# Reading a nanobody interface through its substitutions

The target is a YCII-related domain-containing protein from Plantibacter: MKLIATVRDRATITTEASAPDVAALRAAVLASTPPGHALAGLHGGGRVNGDLVGTAVFRPTATRTIEAEGRDYPSARKALEALVPEEQVVLSVHAVDQ

The starting binder is a nanobody of 123 residues: EVQLVESGGGLVQPGGSLRLSCAASGFTFSKYNMSWVRQAPGKGLEWVAVILKDGDSADYVDSVKGRFTISRDNAKKSLYLQMNSLRAEDTAVYYCARALYYYFASGGDFDVRGQGTLVTVSS

The target site includes helical residues V22, A23, L25 and R26, strand residues L39 to H43, G45, R47, L52 and R59, and loop residues D21 and G44. Numbering runs sequentially along each chain, without an antibody scheme.

All structures and outcomes here are computed predictions, and none has been tested experimentally.

## Trial 1

The starting design has no reliable placement on the target, so its contacts are unknown. Are K53L in CDR2 and Y101L and Y103D in CDR3 likely to make it stickier?

Result: No, it is predicted to be less sticky. The variant also lacks a reliable placement, so no contacts explain the decline.

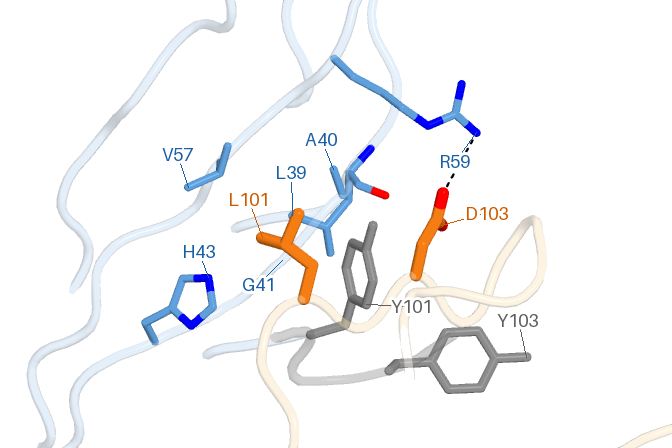
Y103D and Y101L near target L39, A40, H43 and R59, with the old binder laid onto the new pose (old side chains gray, new ones orange, target residues blue). Each close-up shows one of several predicted models, with close polar atoms joined by dashes; the text counts only contacts that most of the models share.

## Trial 2

Y102L and F104Q replace two aromatic CDR3 residues of the starting design, neither with known contacts. Do they reduce predicted binding?

Result: No, they greatly increase predicted binding, and both are carried forward. The binder now has a defined pose. L102 rests against target V22, L42 and G44 and forms a backbone hydrogen bond with L42, while Q104 only grazes target A40 and G41. Leucine may fit this nonpolar patch better than tyrosine, but removing F104 could also contribute.

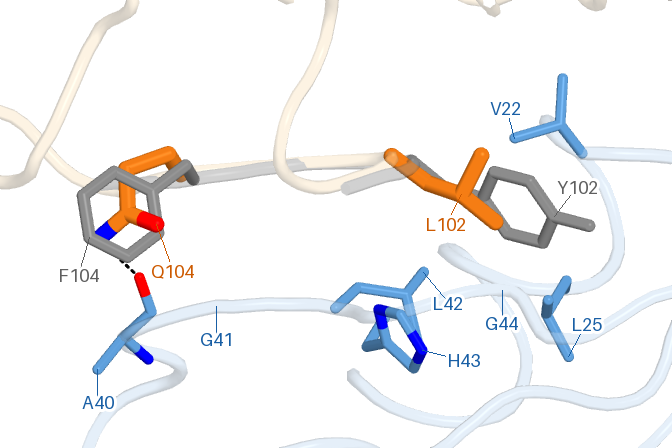
Y102L and F104Q beside target V22, A40, G41, L42 and G44.

## Trial 3

Binder D59 touches target V22 and A23 and forms a salt bridge with R26. Binder Y103 lies against target R26 and L39, its backbone bonded to L42, while Q104 makes little contact. Do D59W, Y103W and Q104W favour or disfavour predicted binding?

Result: They strongly disfavour predicted binding. The pose becomes uncertain, perhaps through lost charge pairing or crowding by the tryptophans.

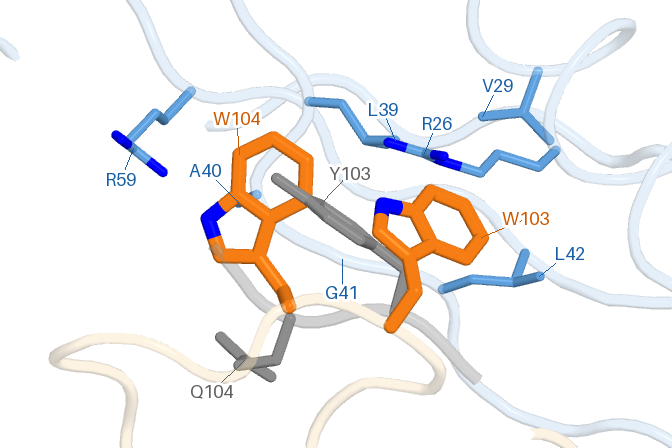
Y103W and Q104W near target R26, L39, A40 and L42.

## Trial 4

Binder D56 forms a salt bridge with target R47, Y101 touches target H43, and A105 meets target A40 through packing and a backbone hydrogen bond. Are D56Y, Y101W and A105Y likely to make the binder stickier?

Result: No, it is predicted to be far less sticky. No dependable pose remains. Each side chain grows and an acid disappears, so shape or charge could be responsible.

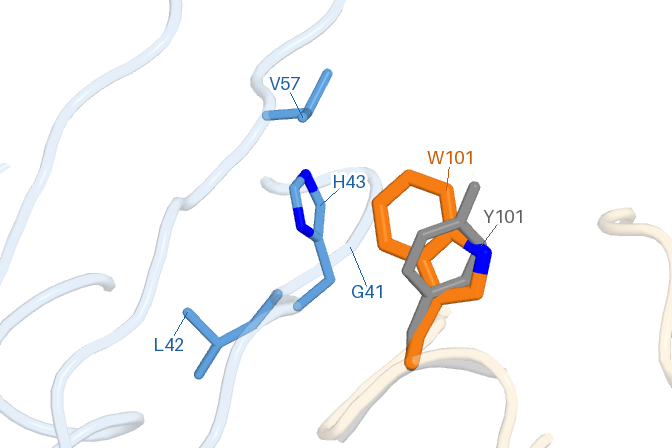
Y101W beside target G41, L42, H43 and V57.

## Trial 5

D56G removes the acid facing target R47, while Q104W and A105D alter the residues beside target A40. Do they reduce predicted binding?

Result: Yes, predicted binding falls sharply. The binder cannot be placed with confidence. Glycine may loosen CDR2, or the new CDR3 side chains may fit poorly along the target strand.

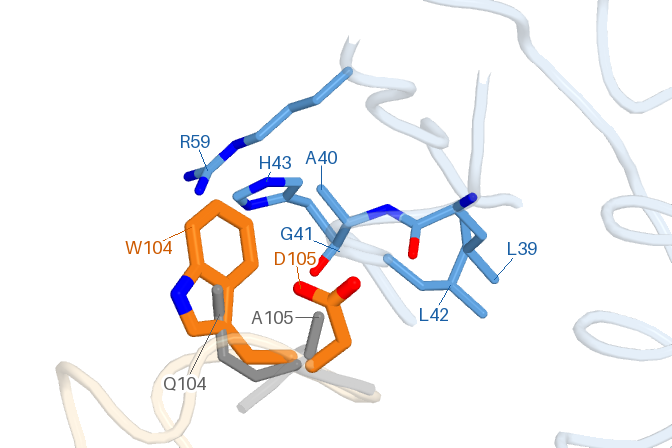
A105D and Q104W near target A40, G41 and R59.

## Trial 6

Binder D59 pairs with target R26, and Q104 skims target A40 and G41. Do D59Q and Q104L favour or disfavour modelled binding?

Result: They strongly disfavour modelled binding, although a pose survives. Q59 touches target V22 and R26, with a hydrogen bond replacing the salt bridge, and L104 remains peripheral. Binder L52 and S57 gain packing against target V22, but framework W47 and Y60 lose their contacts with target R26. A weaker network around that arginine is a plausible cause, though the substitutions are not tested apart.

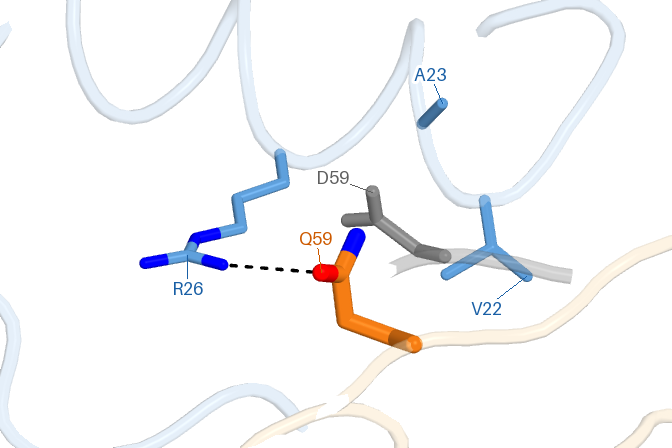
D59Q beside target V22, A23 and R26.

## Trial 7

Binder L52 touches the target's own L52, while binder L102 and Y103 both bond to the backbone of target L42. Are L52T, L102W and Y103L likely to make the binder stickier?

Result: No, it is expected to be much less sticky. Its placement becomes unreliable. Tryptophan may overfill the space at 102, while the smaller side chains may give up nonpolar contact.

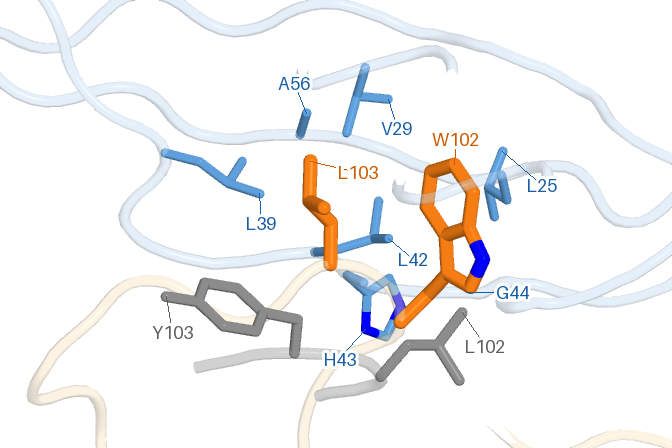
L102W and Y103L, laid onto the earlier pose, near target L25, L39, L42 and G44.

## Trial 8

Binder S57 hydrogen-bonds to the backbone of target V22, and binder L102 and Y103 cover target V22, L39 and L42. Do S57T, L102N and Y103Q reduce predicted binding?

Result: Yes, the predicted loss is large. No clear pose emerges. Polar amides are probably poor partners for this nonpolar surface, and threonine may add crowding.

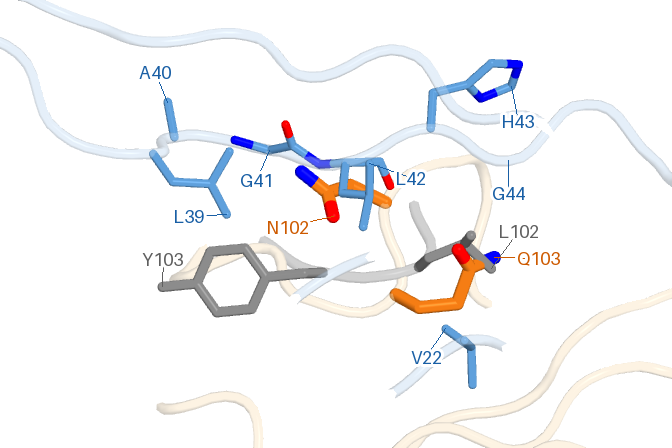
L102N and Y103Q, laid onto the earlier pose, near target V22, L39 and L42.

## Trial 9

Binder S57, D59 and Y103 all reach the target helix, between V22 and R26. Do S57W, D59I and Y103M favour or disfavour computed binding?

Result: They heavily disfavour computed binding. The arrangement is unresolved, possibly because a hydrogen-bonding hydroxyl, a negative charge and the ring at 103 disappear together.

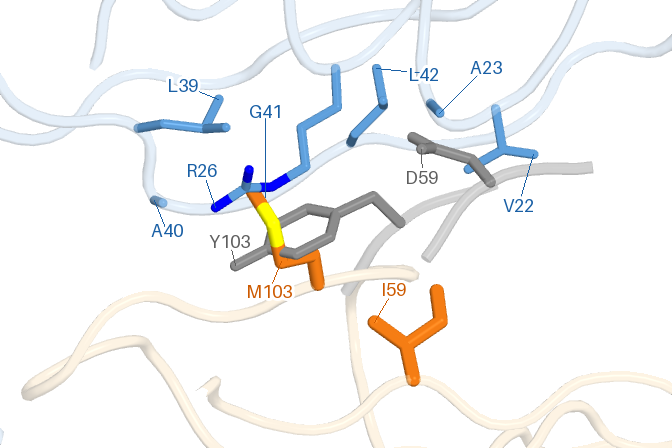
Y103M and D59I near target V22, A23, R26 and L39.

## Trial 10

Binder V50 brushes target V22, which binder D59 also touches while pairing with target R26. Are V50L and D59Y likely to make the binder stickier?

Result: No, it is predicted to be far less sticky. The pose is no longer dependable. Larger side chains may crowd the helix, and tyrosine cannot replace aspartate's charge.

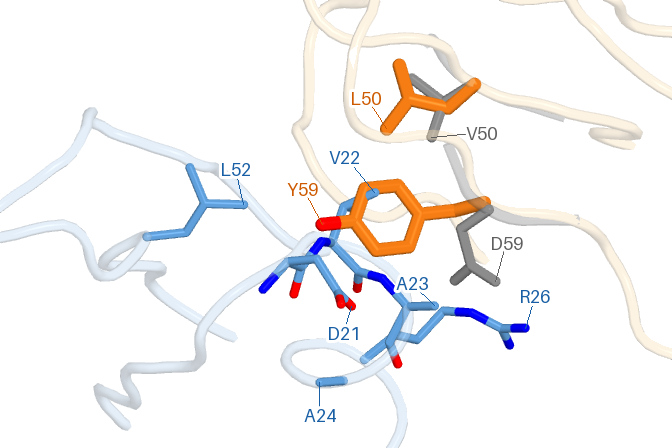
D59Y and V50L, laid onto the earlier pose, beside target V22, A23 and R26.

## Trial 11

Binder Q104 lightly touches target A40 and G41, and binder G107 has no lasting contact. Do Q104F, which restores the starting residue, and G107D reduce predicted binding?

Result: Yes, predicted binding drops steeply. The binder loses its defined placement, which the sparse earlier contacts do not explain. Either substitution might change the shape of CDR3.

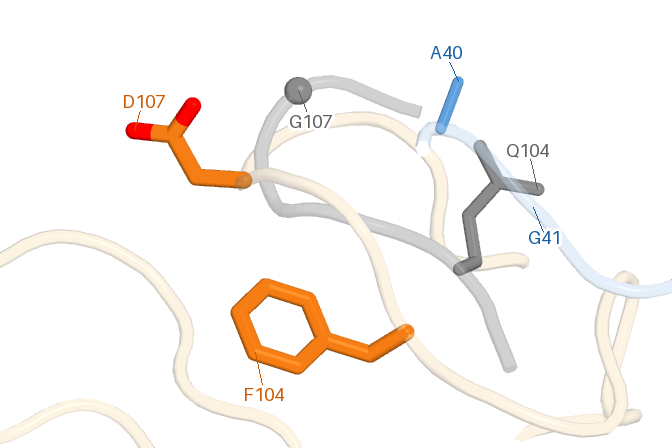
Q104F and G107D near target A40 and G41.

## Trial 12

L102Y and Q104F restore the starting residues along the target stretch from A40 to G44, while D59W removes the acid facing target R26. Do they favour or disfavour predicted binding?

Result: They strongly disfavour predicted binding. This is the starting sequence plus D59W, and it likewise has no trustworthy pose, consistent with losing what trial 2 provides.

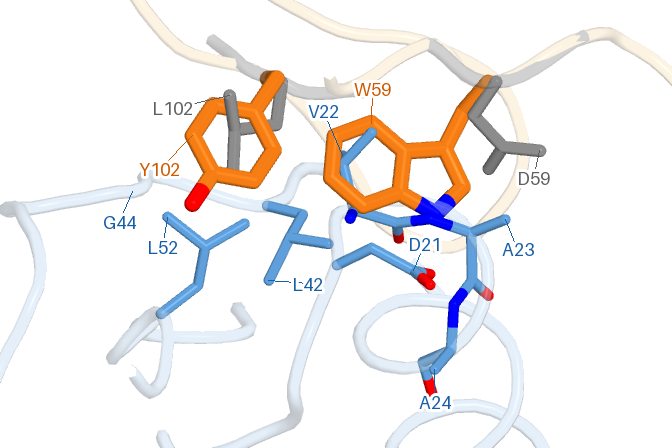
L102Y and D59W, laid onto the earlier pose, near target V22, A23, L42 and G44.

## Trial 13

Binder D59, L102 and A105 meet target R26, L42 and A40, respectively. Are D59F, L102F and A105R likely to make the binder stickier?

Result: No, it is expected to be much less sticky. Its position is uncertain. As with tyrosine and tryptophan, a ring at 102 may fit badly, but losing the acid and placing arginine near target R59 could also hurt.

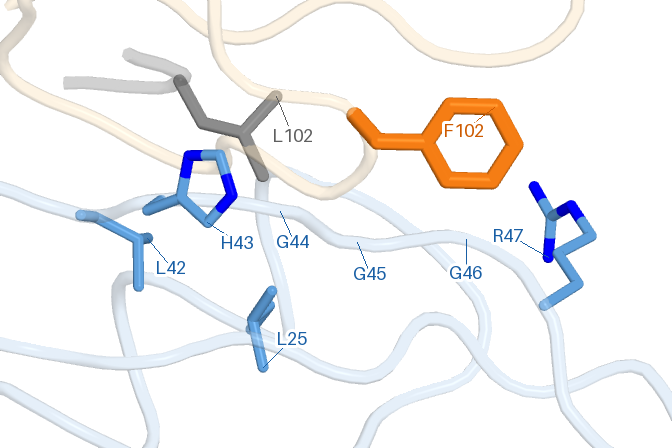
L102F, laid onto the earlier pose, near target L25, L42, G44 and G45.

## Trial 14

Binder Y103, Q104 and A105 run alongside target L39 to L42, with backbone hydrogen bonds from 103 and 105. Do Y103Q, Q104N and A105I reduce modelled binding?

Result: Yes, modelled binding is greatly reduced. No reliable complex emerges. Losing the ring or adding branched isoleucine may disturb the backbone pairing.

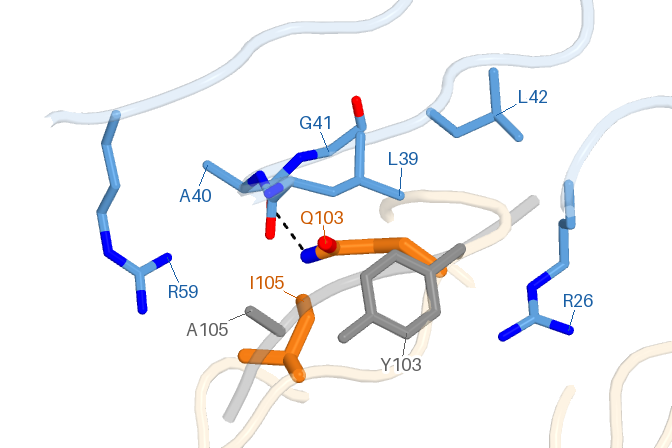
Y103Q and A105I near target R26, L39, A40 and R59.

## Trial 15

Binder T28, in CDR1, has no consistent contact, while D56 forms its salt bridge with target R47. Do T28D and D56S favour or disfavour predicted binding?

Result: They do neither. Predicted binding is about the same, and neither is kept. D28 remains uninvolved, and S56 hydrogen-bonds to target R47. Binder L52 gains contact with target V22 as L102 loses it, and S57 picks up target D21. A neutral hydrogen bond, with these adjustments, appears able to replace this salt bridge.

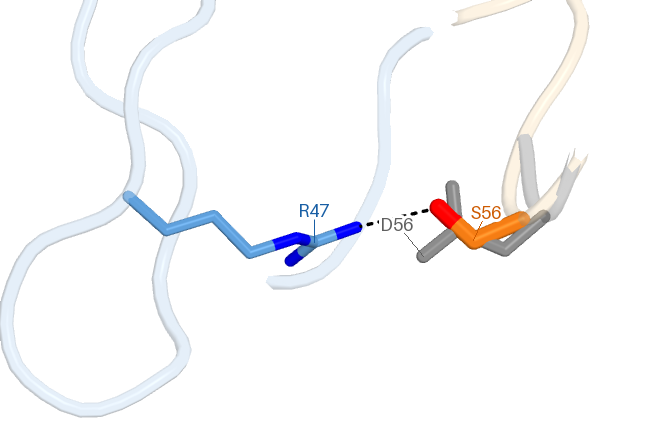
D56S beside target R47.

## Trial 16

Binder L100 has no lasting contact, Y101 touches target H43, and A105 rests on target A40 and bonds to its backbone. Are L100Q, Y101K and A105E likely to make the binder stickier?

Result: Yes, it is predicted to be stickier, and all three enter the best design so far. Q100 stays uninvolved, and K101 still touches target H43. E105 keeps the contacts with target A40 and adds packing and a salt bridge with target R59. Glutamate's reach and charge offer a likely explanation, although its effect is not isolated.

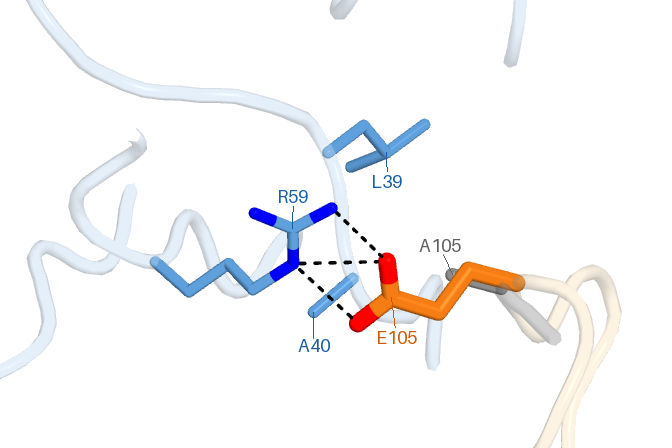
A105E beside target L39, A40 and R59.

## Trial 17

In the best design so far, V50 grazes target V22, and S57 hydrogen-bonds to that valine's backbone. Do V50I and S57T reduce predicted binding?

Result: Yes, predicted binding falls greatly. The pose becomes uncertain even though each side chain gains only one carbon, suggesting little spare room around target V22.

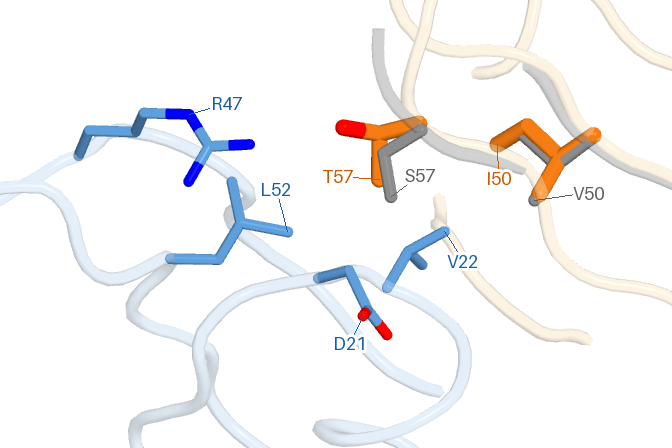
S57T and V50I, laid onto the earlier pose, near target D21, V22, R47 and L52.

## Trial 18

Binder D59 still pairs with target R26, Y103 lies against target R26, L39 and G41, and Q104 hardly engages. Do D59Y, Y103Q and Q104W favour or disfavour predicted binding?

Result: They strongly disfavour predicted binding. The binder has no settled placement, perhaps because target R26 loses both the acid at 59 and the ring at 103.

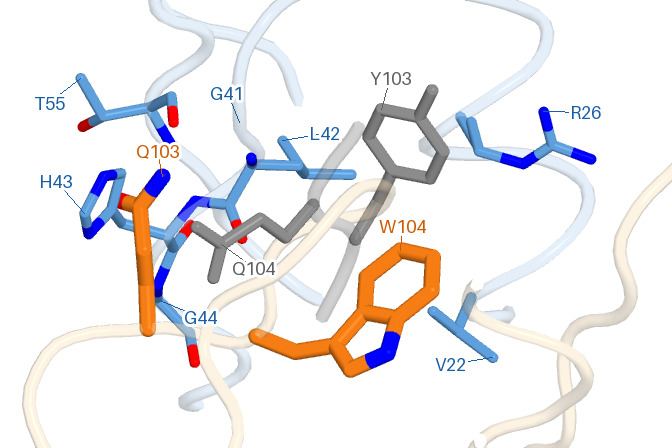
Y103Q and Q104W, laid onto the earlier pose, near target R26, G41, L42 and H43.

## What does this target want from a binder?

The best design overall comes from trial 16 and carries L100Q, Y101K, Y102L, F104Q and A105E: EVQLVESGGGLVQPGGSLRLSCAASGFTFSKYNMSWVRQAPGKGLEWVAVILKDGDSADYVDSVKGRFTISRDNAKKSLYLQMNSLRAEDTAVYYCARAQKLYQESGGDFDVRGQGTLVTVSS

It is predicted to bind far better than the start, with moderate confidence in the modelled interface.

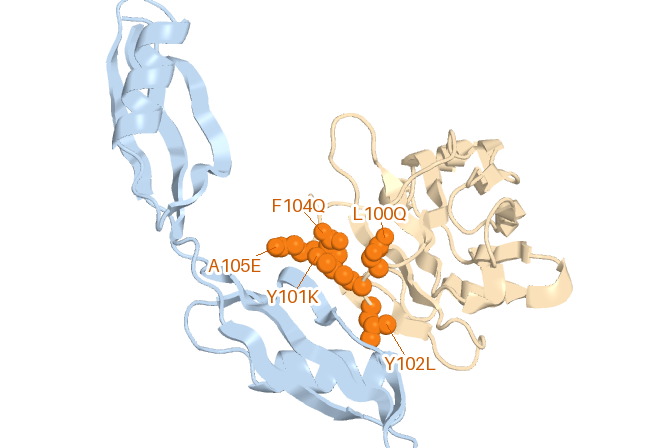
The final complex, with the target pale blue, the binder pale orange and side chains that differ from the start as orange spheres.

The predictions favour a CDR3 that pairs with the target strand, using the backbones of binder 102 and 103 at target L42 and of binder 105 at target A40. The preferred side chains are leucine at 102 for the nonpolar patch, tyrosine at 103 against target R26 and L39, and glutamate at 105 to reach target R59. Either lysine or tyrosine at 101 can contact target H43.

At the helix, they favour aspartate at binder 59, paired with target R26. Framework W47, Y60 and D62 support that arginine through packing, a backbone hydrogen bond and a salt bridge, although binder K65 brings a like charge close. Small V50 and S57 suit the space near target V22, and binder L52 supplies nonpolar contact with target L52. Binder 56 appears to accept aspartate or serine as a partner for target R47.

The predictions argue against removing the acid at binder 59, enlarging 50 and 57, placing rings at 102 or 104, or replacing Y103. Because every trial combines substitutions, these preferences for individual positions remain inferences.